The target is a FANCL C-terminal domain-containing protein from rosids.

Target sequence: MPPDVEKNDQQVECGICYAQSLPIDDELRDNSGTGTDYTCDNTSCNKAFHSICLVDWLRSITTTRQSFDVLFGSCPYCSEPVAVKINSVKR

Starting nanobody, numbered sequentially along the chain: QVQLQESGGGLVQPGGSLRLSCTASESLSHFFPIGWYRQISGKERELVARIFIRYGYIDYSDSVKGRFTITRDNTKNTVYLQMNSLKRGDTAVYYCNAALRIGDRPERIWGQGTQVTVSS

Folding the sequences together gives this model.
Amino acid sequence: MPPDVEKNDQQVECGICYAQSLPIDDELRDNSGTGTDYTCDNTSCNKAFHSICLVDWLRSITTTRQSFDVLFGSCPYCSEPVAVKINSVKR
Amino acid sequence: QVQLQESGGGLVQPGGSLRLSCTASESLSHFFPIGWYRQISGKERELVARIFIRYGYIDYSDSVKGRFTITRDNTKNTVYLQMNSLKRGDTAVYYCNAALRIGDRPERIWGQGTQVTVSS
Repeated sequence: MPPDVEKNDQQVECGICYAQSLPIDDELRDNSGTGTDYTCDNTSCNKAFHSICLVDWLRSITTTRQSFDVLFGSCPYCSEPVAVKINSVKR
Repeated sequence: QVQLQESGGGLVQPGGSLRLSCTASESLSHFFPIGWYRQISGKERELVARIFIRYGYIDYSDSVKGRFTITRDNTKNTVYLQMNSLKRGDTAVYYCNAALRIGDRPERIWGQGTQVTVSS
């Protein structure tokens, strides 16, 4: 971990893939080079994810529900509700 | 206990090639991302390449893009890193790494590492 990080909310690792930023890659489209963009709403958990990683996690779970382009499920760390858009995920 | 077993490291001249293998003790379908990190002496581990198993997304670090290729063989529970056009700066210990569900949580596991040395 770099010793001199920016204040407070920088260089947070995704709770699923354990990377701070996704690589720069045209196949990732809007996700190219992005940091974590989803935070669990439970203030006691506050775990961060890339939306693409959270979609992948939720699709491994049989109780996950989908409505339009949104997956609904449970945070992998605290089990509270999460909802994530799947539009940017590679088809 | 899930394990990752690496092989294929060694000594190679600049411009040469090596193929690393990482064999998992479980089906690859159990992993979220699986891939390769490396640790250059005196530096922190850095991502080299990984596969997001469900969707097949593959990401490479900028320093290896175009030279390294990550692939998988689901029947052998194995992920490969084909390293071409090797440079002295690629000298490092290469680690297989994966995230998977253990109990109700994502967990990260590491292989033992395999040394790659690029030297003339």

Every effect described here rests on a computed assessment of a predicted interface, so neither structures nor outcomes are measured.

The first mutant combines Asp59Phe, Pro106Met and Arg108Ser. In the parent, meaning the best design so far, Asp59 of the binding loop CDR2 rests on target Pro23. In CDR3, Pro106 sits against target Ile16, Trp57, Pro76 and Tyr77, and both it and Arg108 hydrogen-bond to target Tyr18. This binder is predicted to bind far more weakly than the parent. It has no reliable modelled pose, so the responsible replacement is unknown.

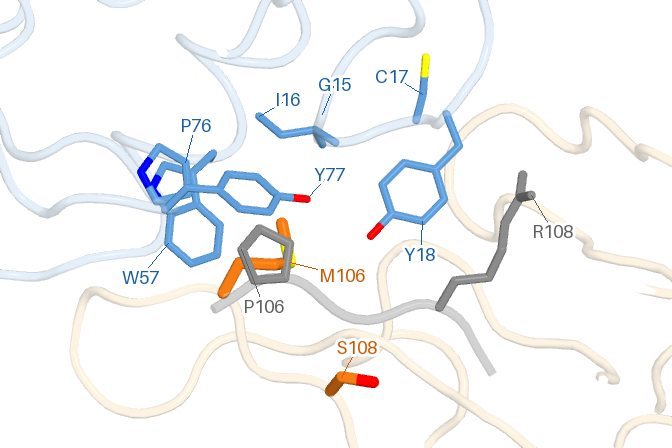
Pro106Met and Arg108Ser, with old side chains gray, new ones orange and target residues, including Ile16, Tyr18, Trp57 and Tyr77, blue. The close-ups each come from a single predicted structure, whose polar contacts are dashed; the text counts only contacts that most of the models share.

Ile58Leu changes a CDR2 residue with no consistent target contact. Compared with the parent, it produces about equivalent predicted binding and is not kept. Leucine only grazes target Pro23, probably too lightly to matter.

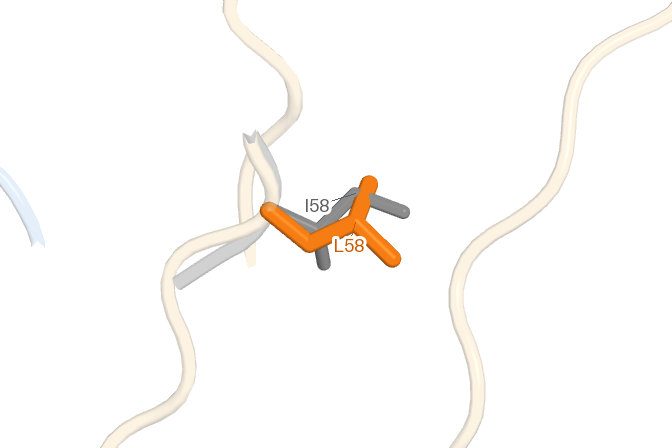
Ile58Leu, with the old binder laid onto the new pose and no target residue close enough to draw.

Arg54Ser, Tyr55Gln and Pro106His come together. Binder Arg54 and Tyr55 both lean on target Asp56, the arginine forming a salt bridge, while Pro106 occupies the hydrophobic patch around target Ile16. The variant's predicted engagement with the target fades sharply. No dependable pose emerges; losing the charge pair or disturbing that patch could each be costly.

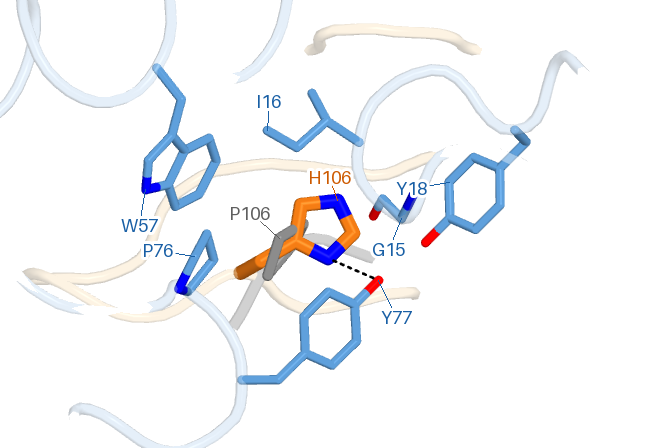
Pro106His beside target Ile16, Tyr18, Trp57, Pro76 and Tyr77.

Ala99Glu replaces a CDR3 alanine that lies against target Tyr18. This binder is expected to bind far more weakly than the parent. Its placement is uncertain, but a site that suits a methyl group plausibly cannot hold a longer, charged side chain.

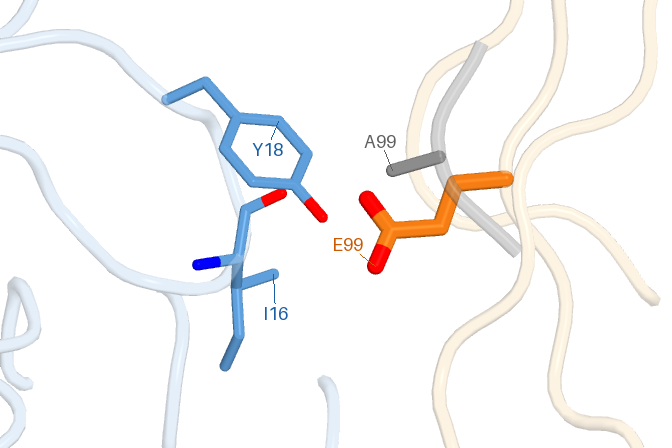
Ala99Glu beside target Ile16 and Tyr18.

Arg50Gly and Gly56Asn alter CDR2, where Arg50 contacts target Ala19 and Gly56 has no regular partner. The pair produces much looser predicted binding, with no trustworthy pose. The arginine's packing may be missed, or moving a flexible glycine may reshape the loop.

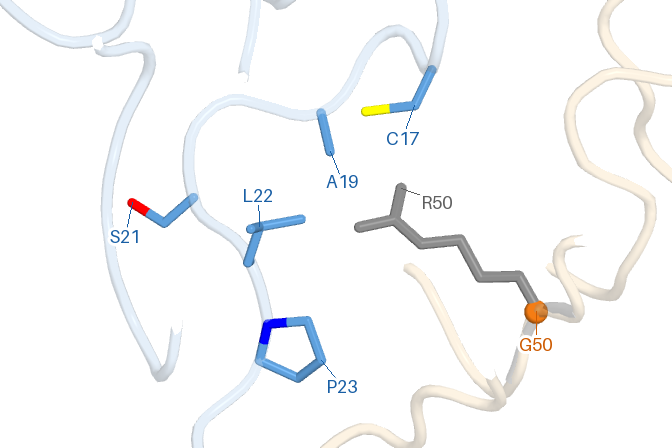
Arg50Gly, with the variant laid onto the parent's pose, near target Cys17, Ala19 and Pro23.

Pro33Leu and Arg108Ser replace a CDR1 proline touching target Cys17 and the arginine that holds target Tyr18. Modelled engagement falls steeply, and the binder cannot be placed with confidence. Arg108Ser has now appeared in two poor mutants, but never alone, so it remains only a suspect.

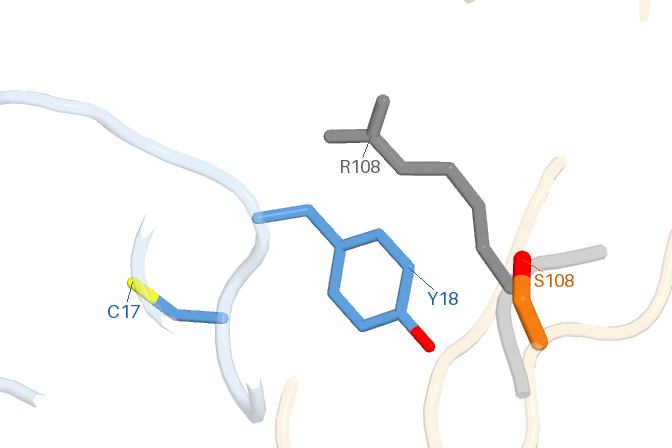
Arg108Ser beside target Cys17 and Tyr18.

Phe52Trp, Ile58Leu and Asp104Asn are made with the starting design still the parent. Phe52 in CDR2 contacts target Cys17, Ile58 has no steady partner, and Asp104 in CDR3 brushes target Trp57 and Pro76. This binder is predicted to bind more strongly and becomes the parent. Trp52 spans target Cys17 and Pro23, while Leu58 and Asn104 make only glancing contacts. The larger ring may bury more nonpolar surface, although its contribution is not isolated.

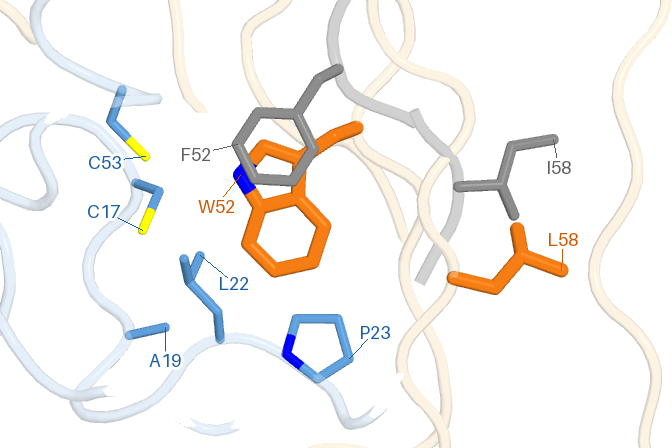
Phe52Trp and Ile58Leu with target Cys17, Ala19, Leu22, Pro23 and Cys53.

Tyr55Arg replaces a CDR2 ring that now lies against target Ile52, Asp56 and Val89. Compared with the parent, it produces tighter predicted binding and is carried forward. Arg55 stays on target Ile52, makes a backbone hydrogen bond with target Lys90, and forms a salt bridge to target Asp56 as binder Arg54 loses its own. Position 55 seems the better place for that charge pair, despite the positive target Arg59 nearby.

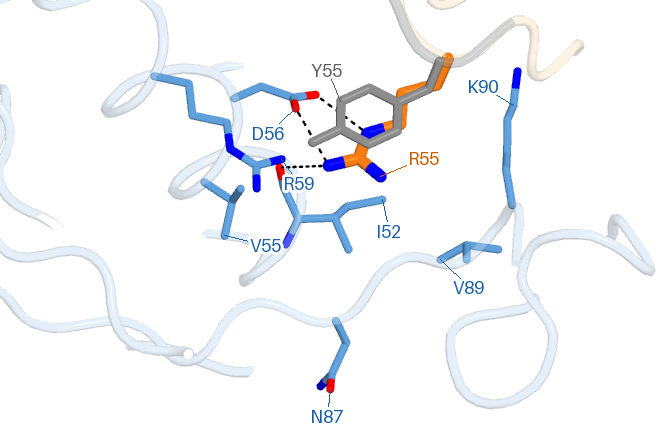
Tyr55Arg among target Ile52, Asp56, Arg59, Val89 and Lys90.

Trp52Phe and Arg55Tyr restore the original residues facing target Cys17 and Asp56. With them, Arg101Ala shortens a CDR3 residue that contacts target Trp57 and Ile61 and hydrogen-bonds to target Ser60. Predicted engagement fades. Position 52 no longer reaches target Ala19 or Pro23, and the Arg55 salt bridge and the bond to Ser60 disappear. Any of these losses could contribute.

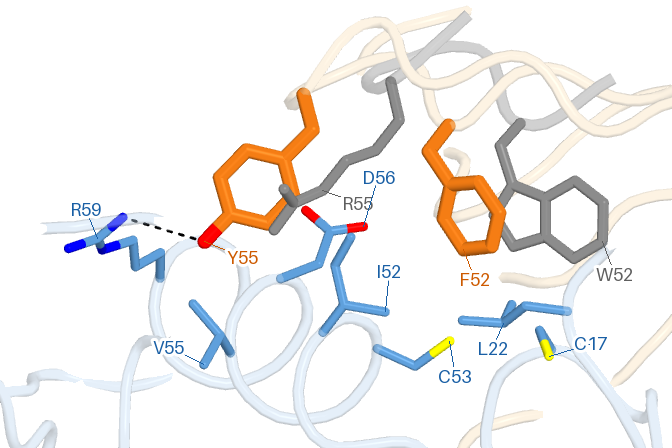
Arg55Tyr and Trp52Phe with target Cys17, Ile52, Asp56 and Arg59.

Pro33Trp, Tyr57Arg and Asn104Trp involve all three loops. Pro33 touches target Cys17, Tyr57 covers target Asp25, Leu28 and Ile52, and Asn104 skims target Trp57 and Pro76. This binder is computed to bind far more weakly than the parent. Trp33 gains a hydrogen bond to the Cys17 backbone and Trp104 stays peripheral, but Arg57 merely grazes Asp25. Lost aromatic packing at 57 is one plausible cause, and bulk at 33 another.

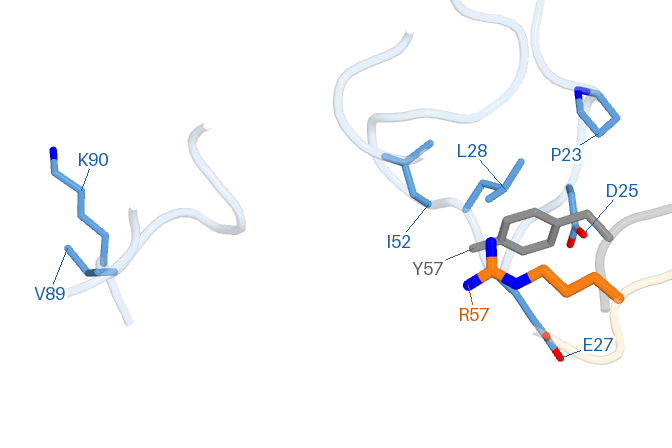
Tyr57Arg near target Asp25, Glu27, Leu28 and Ile52.

Tyr57Trp and Arg101Asn replace that same tyrosine and the arginine bonded to target Ser60. Together they produce tighter predicted binding, and this mutant becomes the parent. Binder Trp57 keeps the tyrosine's partners, adds target Pro23 and hydrogen-bonds to target Glu27. Asn101 retains only the contact with the target's own Trp57. An indole offers both a broad face and a hydrogen-bond donor, which could explain the gain, but neither replacement is tested alone.

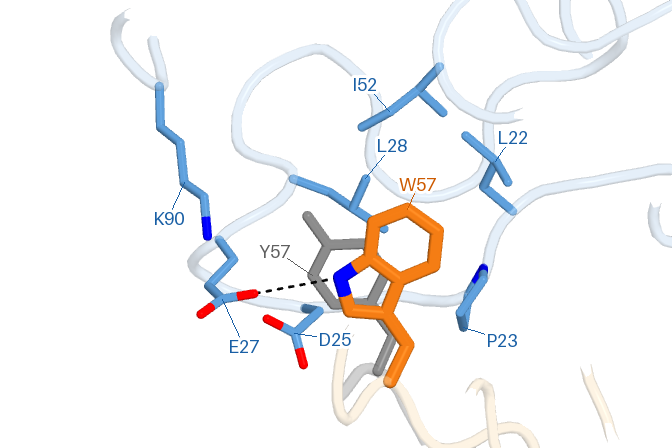
Tyr57Trp with target Pro23, Asp25, Glu27, Leu28 and Ile52.

Phe32Ile and Pro33Gly change CDR1, where Phe32 meets target Ile16, Asp56 and Trp57, and Pro33 meets target Cys17. Predicted engagement remains about steady, and the parent stays. Gly33 loses contact, but Ile32 reaches Cys17 along with Ile16 and Trp57, and binder Arg108 gains bonds to target Glu13 and Tyr18. The gains and losses may cancel.

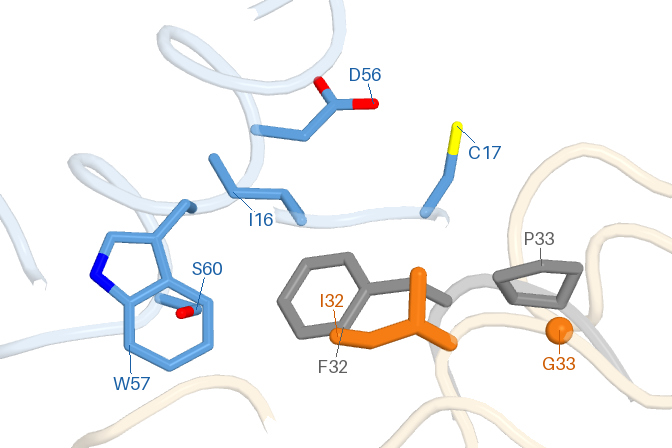
Phe32Ile and Pro33Gly beside target Ile16, Cys17, Asp56 and Trp57.

Asp59Glu, Asn101Gln and Arg105Glu alter residues resting on target Pro23, Trp57 and Tyr77, respectively. This binder is predicted to bind more weakly than the parent. The two conservative replacements keep their partners, whereas Glu105 leaves Tyr77 and binder Arg55 slips off target Ile52. Arginine stacks well on aromatic rings, so the charge reversal at 105 is a reasonable, unproven explanation.

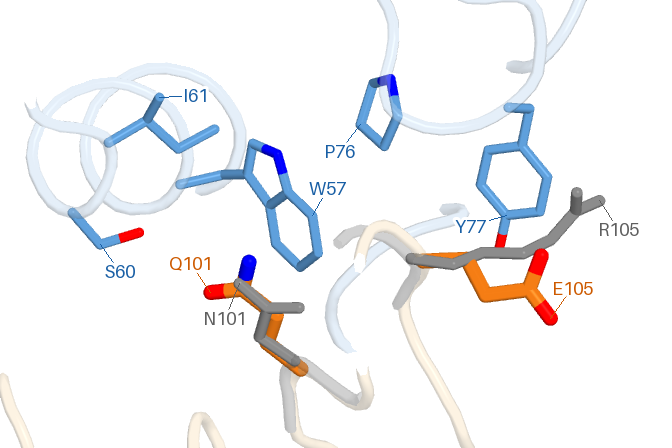
Asn101Gln and Arg105Glu near target Trp57, Ser60, Pro76 and Tyr77.

Leu100Ala trims a CDR3 residue with no lasting target contact. It produces roughly equivalent predicted binding and is not adopted. Alanine finds no partner either, suggesting that this side chain adds little to the interface.

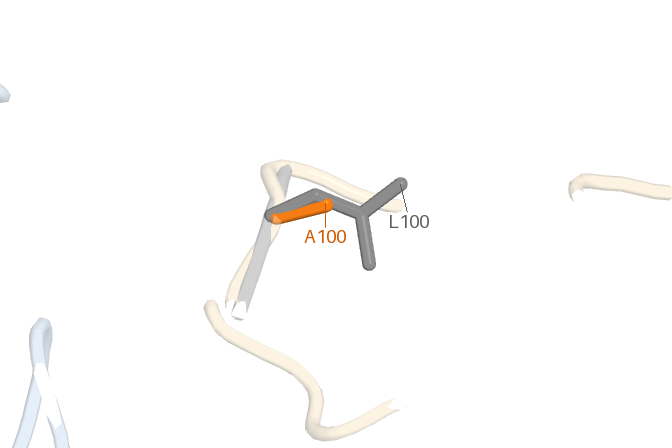
Leu100Ala, with no target residue near enough to show.

Phe32Ile and Pro106Thr replace two residues that both contact target Ile16 and Trp57. The variant's modelled engagement fades. Thr106 hydrogen-bonds to target Gly15 and Tyr77 but gives up target Pro76 and the backbone bond to Tyr18. Ile32 touches only Ile16, and binder Arg105 loses Tyr77. The new hydrogen bonds apparently do not repay the lost packing.

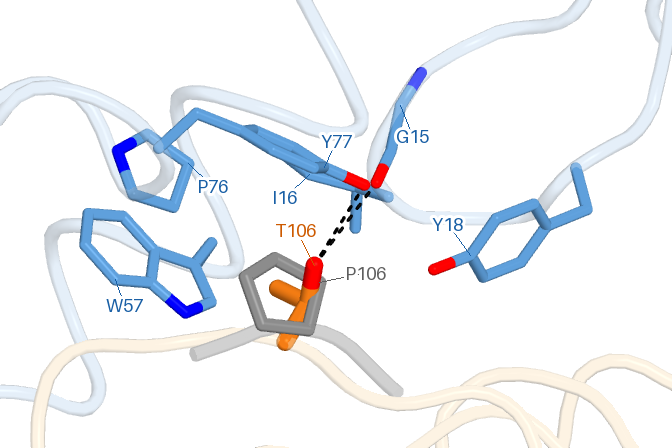
Pro106Thr among target Gly15, Ile16, Trp57, Pro76 and Tyr77.

Trp52His and Asn101Phe replace the ring covering target Cys17, Ala19 and Pro23 and the asparagine on target Trp57. They produce far looser predicted binding than the parent. Phe101 keeps its partner, but His52 makes only faint contacts, and binder Trp57 loses target Asp25 and Glu27. A smaller, more polar ring at 52 may leave CDR2 poorly seated.

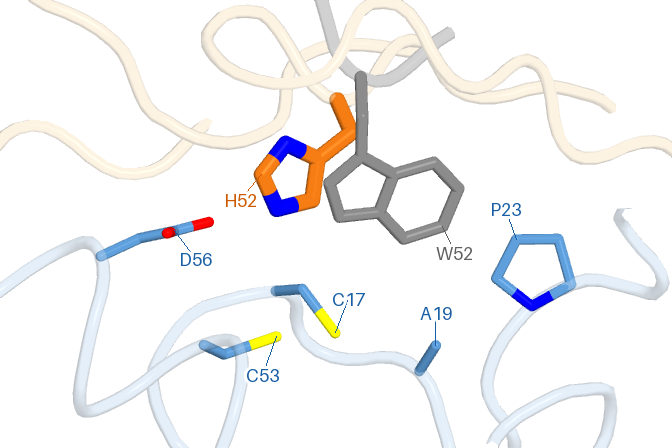
Trp52His near target Cys17, Ala19, Pro23, Cys53 and Asp56.

Phe32Val and Trp52Ile exchange the rings over target Ile16 and Cys17 for branched aliphatic side chains. Predicted engagement drops greatly. Val32 still touches target Ile16 and Trp57, but Ile52 of the binder has no stable contact, and binder Arg50 and Trp57 both lose packing. This again suggests that a large ring at 52 supports its neighbors.

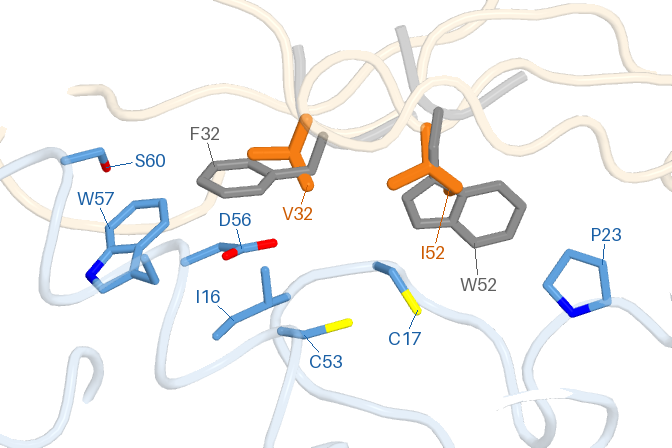
Phe32Val and Trp52Ile with target Ile16, Cys17, Pro23 and Trp57.

His30Asn changes a CDR1 residue that makes no persistent contact with the target. This binder is expected to bind about as strongly as the parent, which is retained. Asn30 is likewise unengaged, probably explaining the indifference.

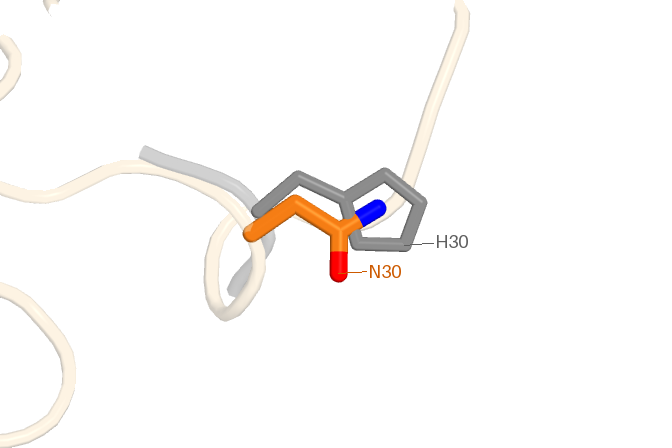
His30Asn, with no target residue within drawing distance.

Pro33Asn, Asn101Lys and Gly103Tyr replace the residues on target Cys17 and Trp57 and a CDR3 glycine without a partner. They produce about equivalent predicted binding and are not carried forward. Asn33 hydrogen-bonds to the Cys17 backbone and Lys101 to target Ser60, while Tyr103 stays free and binder Phe32 loses target Asp56. The added polar bonds may only offset that loss and the cost of shedding water.

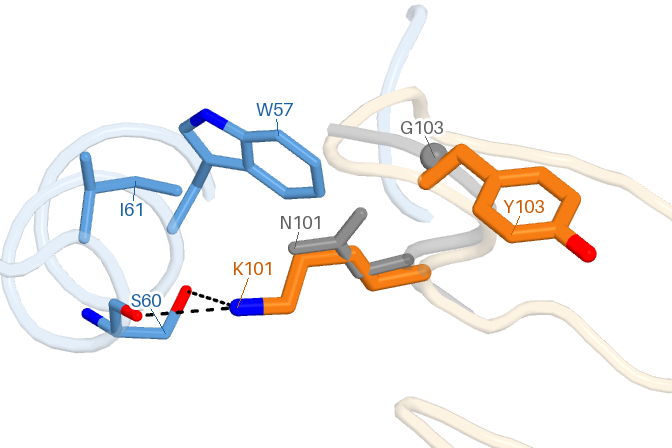
Asn101Lys and Gly103Tyr with target Trp57, Ser60 and Ile61.

The best design overall carries Phe52Trp, Tyr55Arg, Tyr57Trp, Ile58Leu, Arg101Asn and Asp104Asn. It is predicted to bind far more strongly than the starting nanobody, with moderate confidence in the modelled interface.

Final sequence: QVQLQESGGGLVQPGGSLRLSCTASESLSHFFPIGWYRQISGKERELVARIWIRRGWLDYSDSVKGRFTITRDNTKNTVYLQMNSLKRGDTAVYYCNAALNIGNRPERIWGQGTQVTVSS

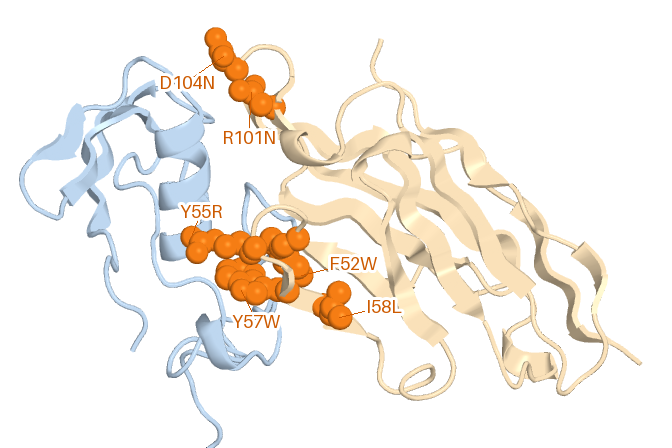
The whole final complex, with the target pale blue, the binder pale orange and side chains that differ from the start as orange spheres.

Against this target, the predictions favor a CDR2 with two broad aromatic side chains and a well-placed positive charge. Tryptophan at 52 covers target Cys17, Ala19 and Pro23. Tryptophan at 57 lies across target Pro23, Asp25, Leu28 and Ile52 and hydrogen-bonds to Glu27, and arginine at 55 pairs with target Asp56. Elsewhere they favor a hydrophobic residue at 32 against target Ile16 and Trp57, a small alanine at 99 against target Tyr18, and proline at 106 in the patch formed by target Ile16, Trp57, Pro76 and Tyr77. Arginines at 50, 105 and 108 also appear worth keeping, although, as with Pro106, the evidence comes only from combined replacements.

Binder positions 30, 58 and 100 tolerate the replacements tried, and 33 and 101 accept some variety. The predictions argue against glutamate at 99 and, less directly, against smaller side chains at 52, arginine at 57, and trading close nonpolar packing for extra hydrogen bonds.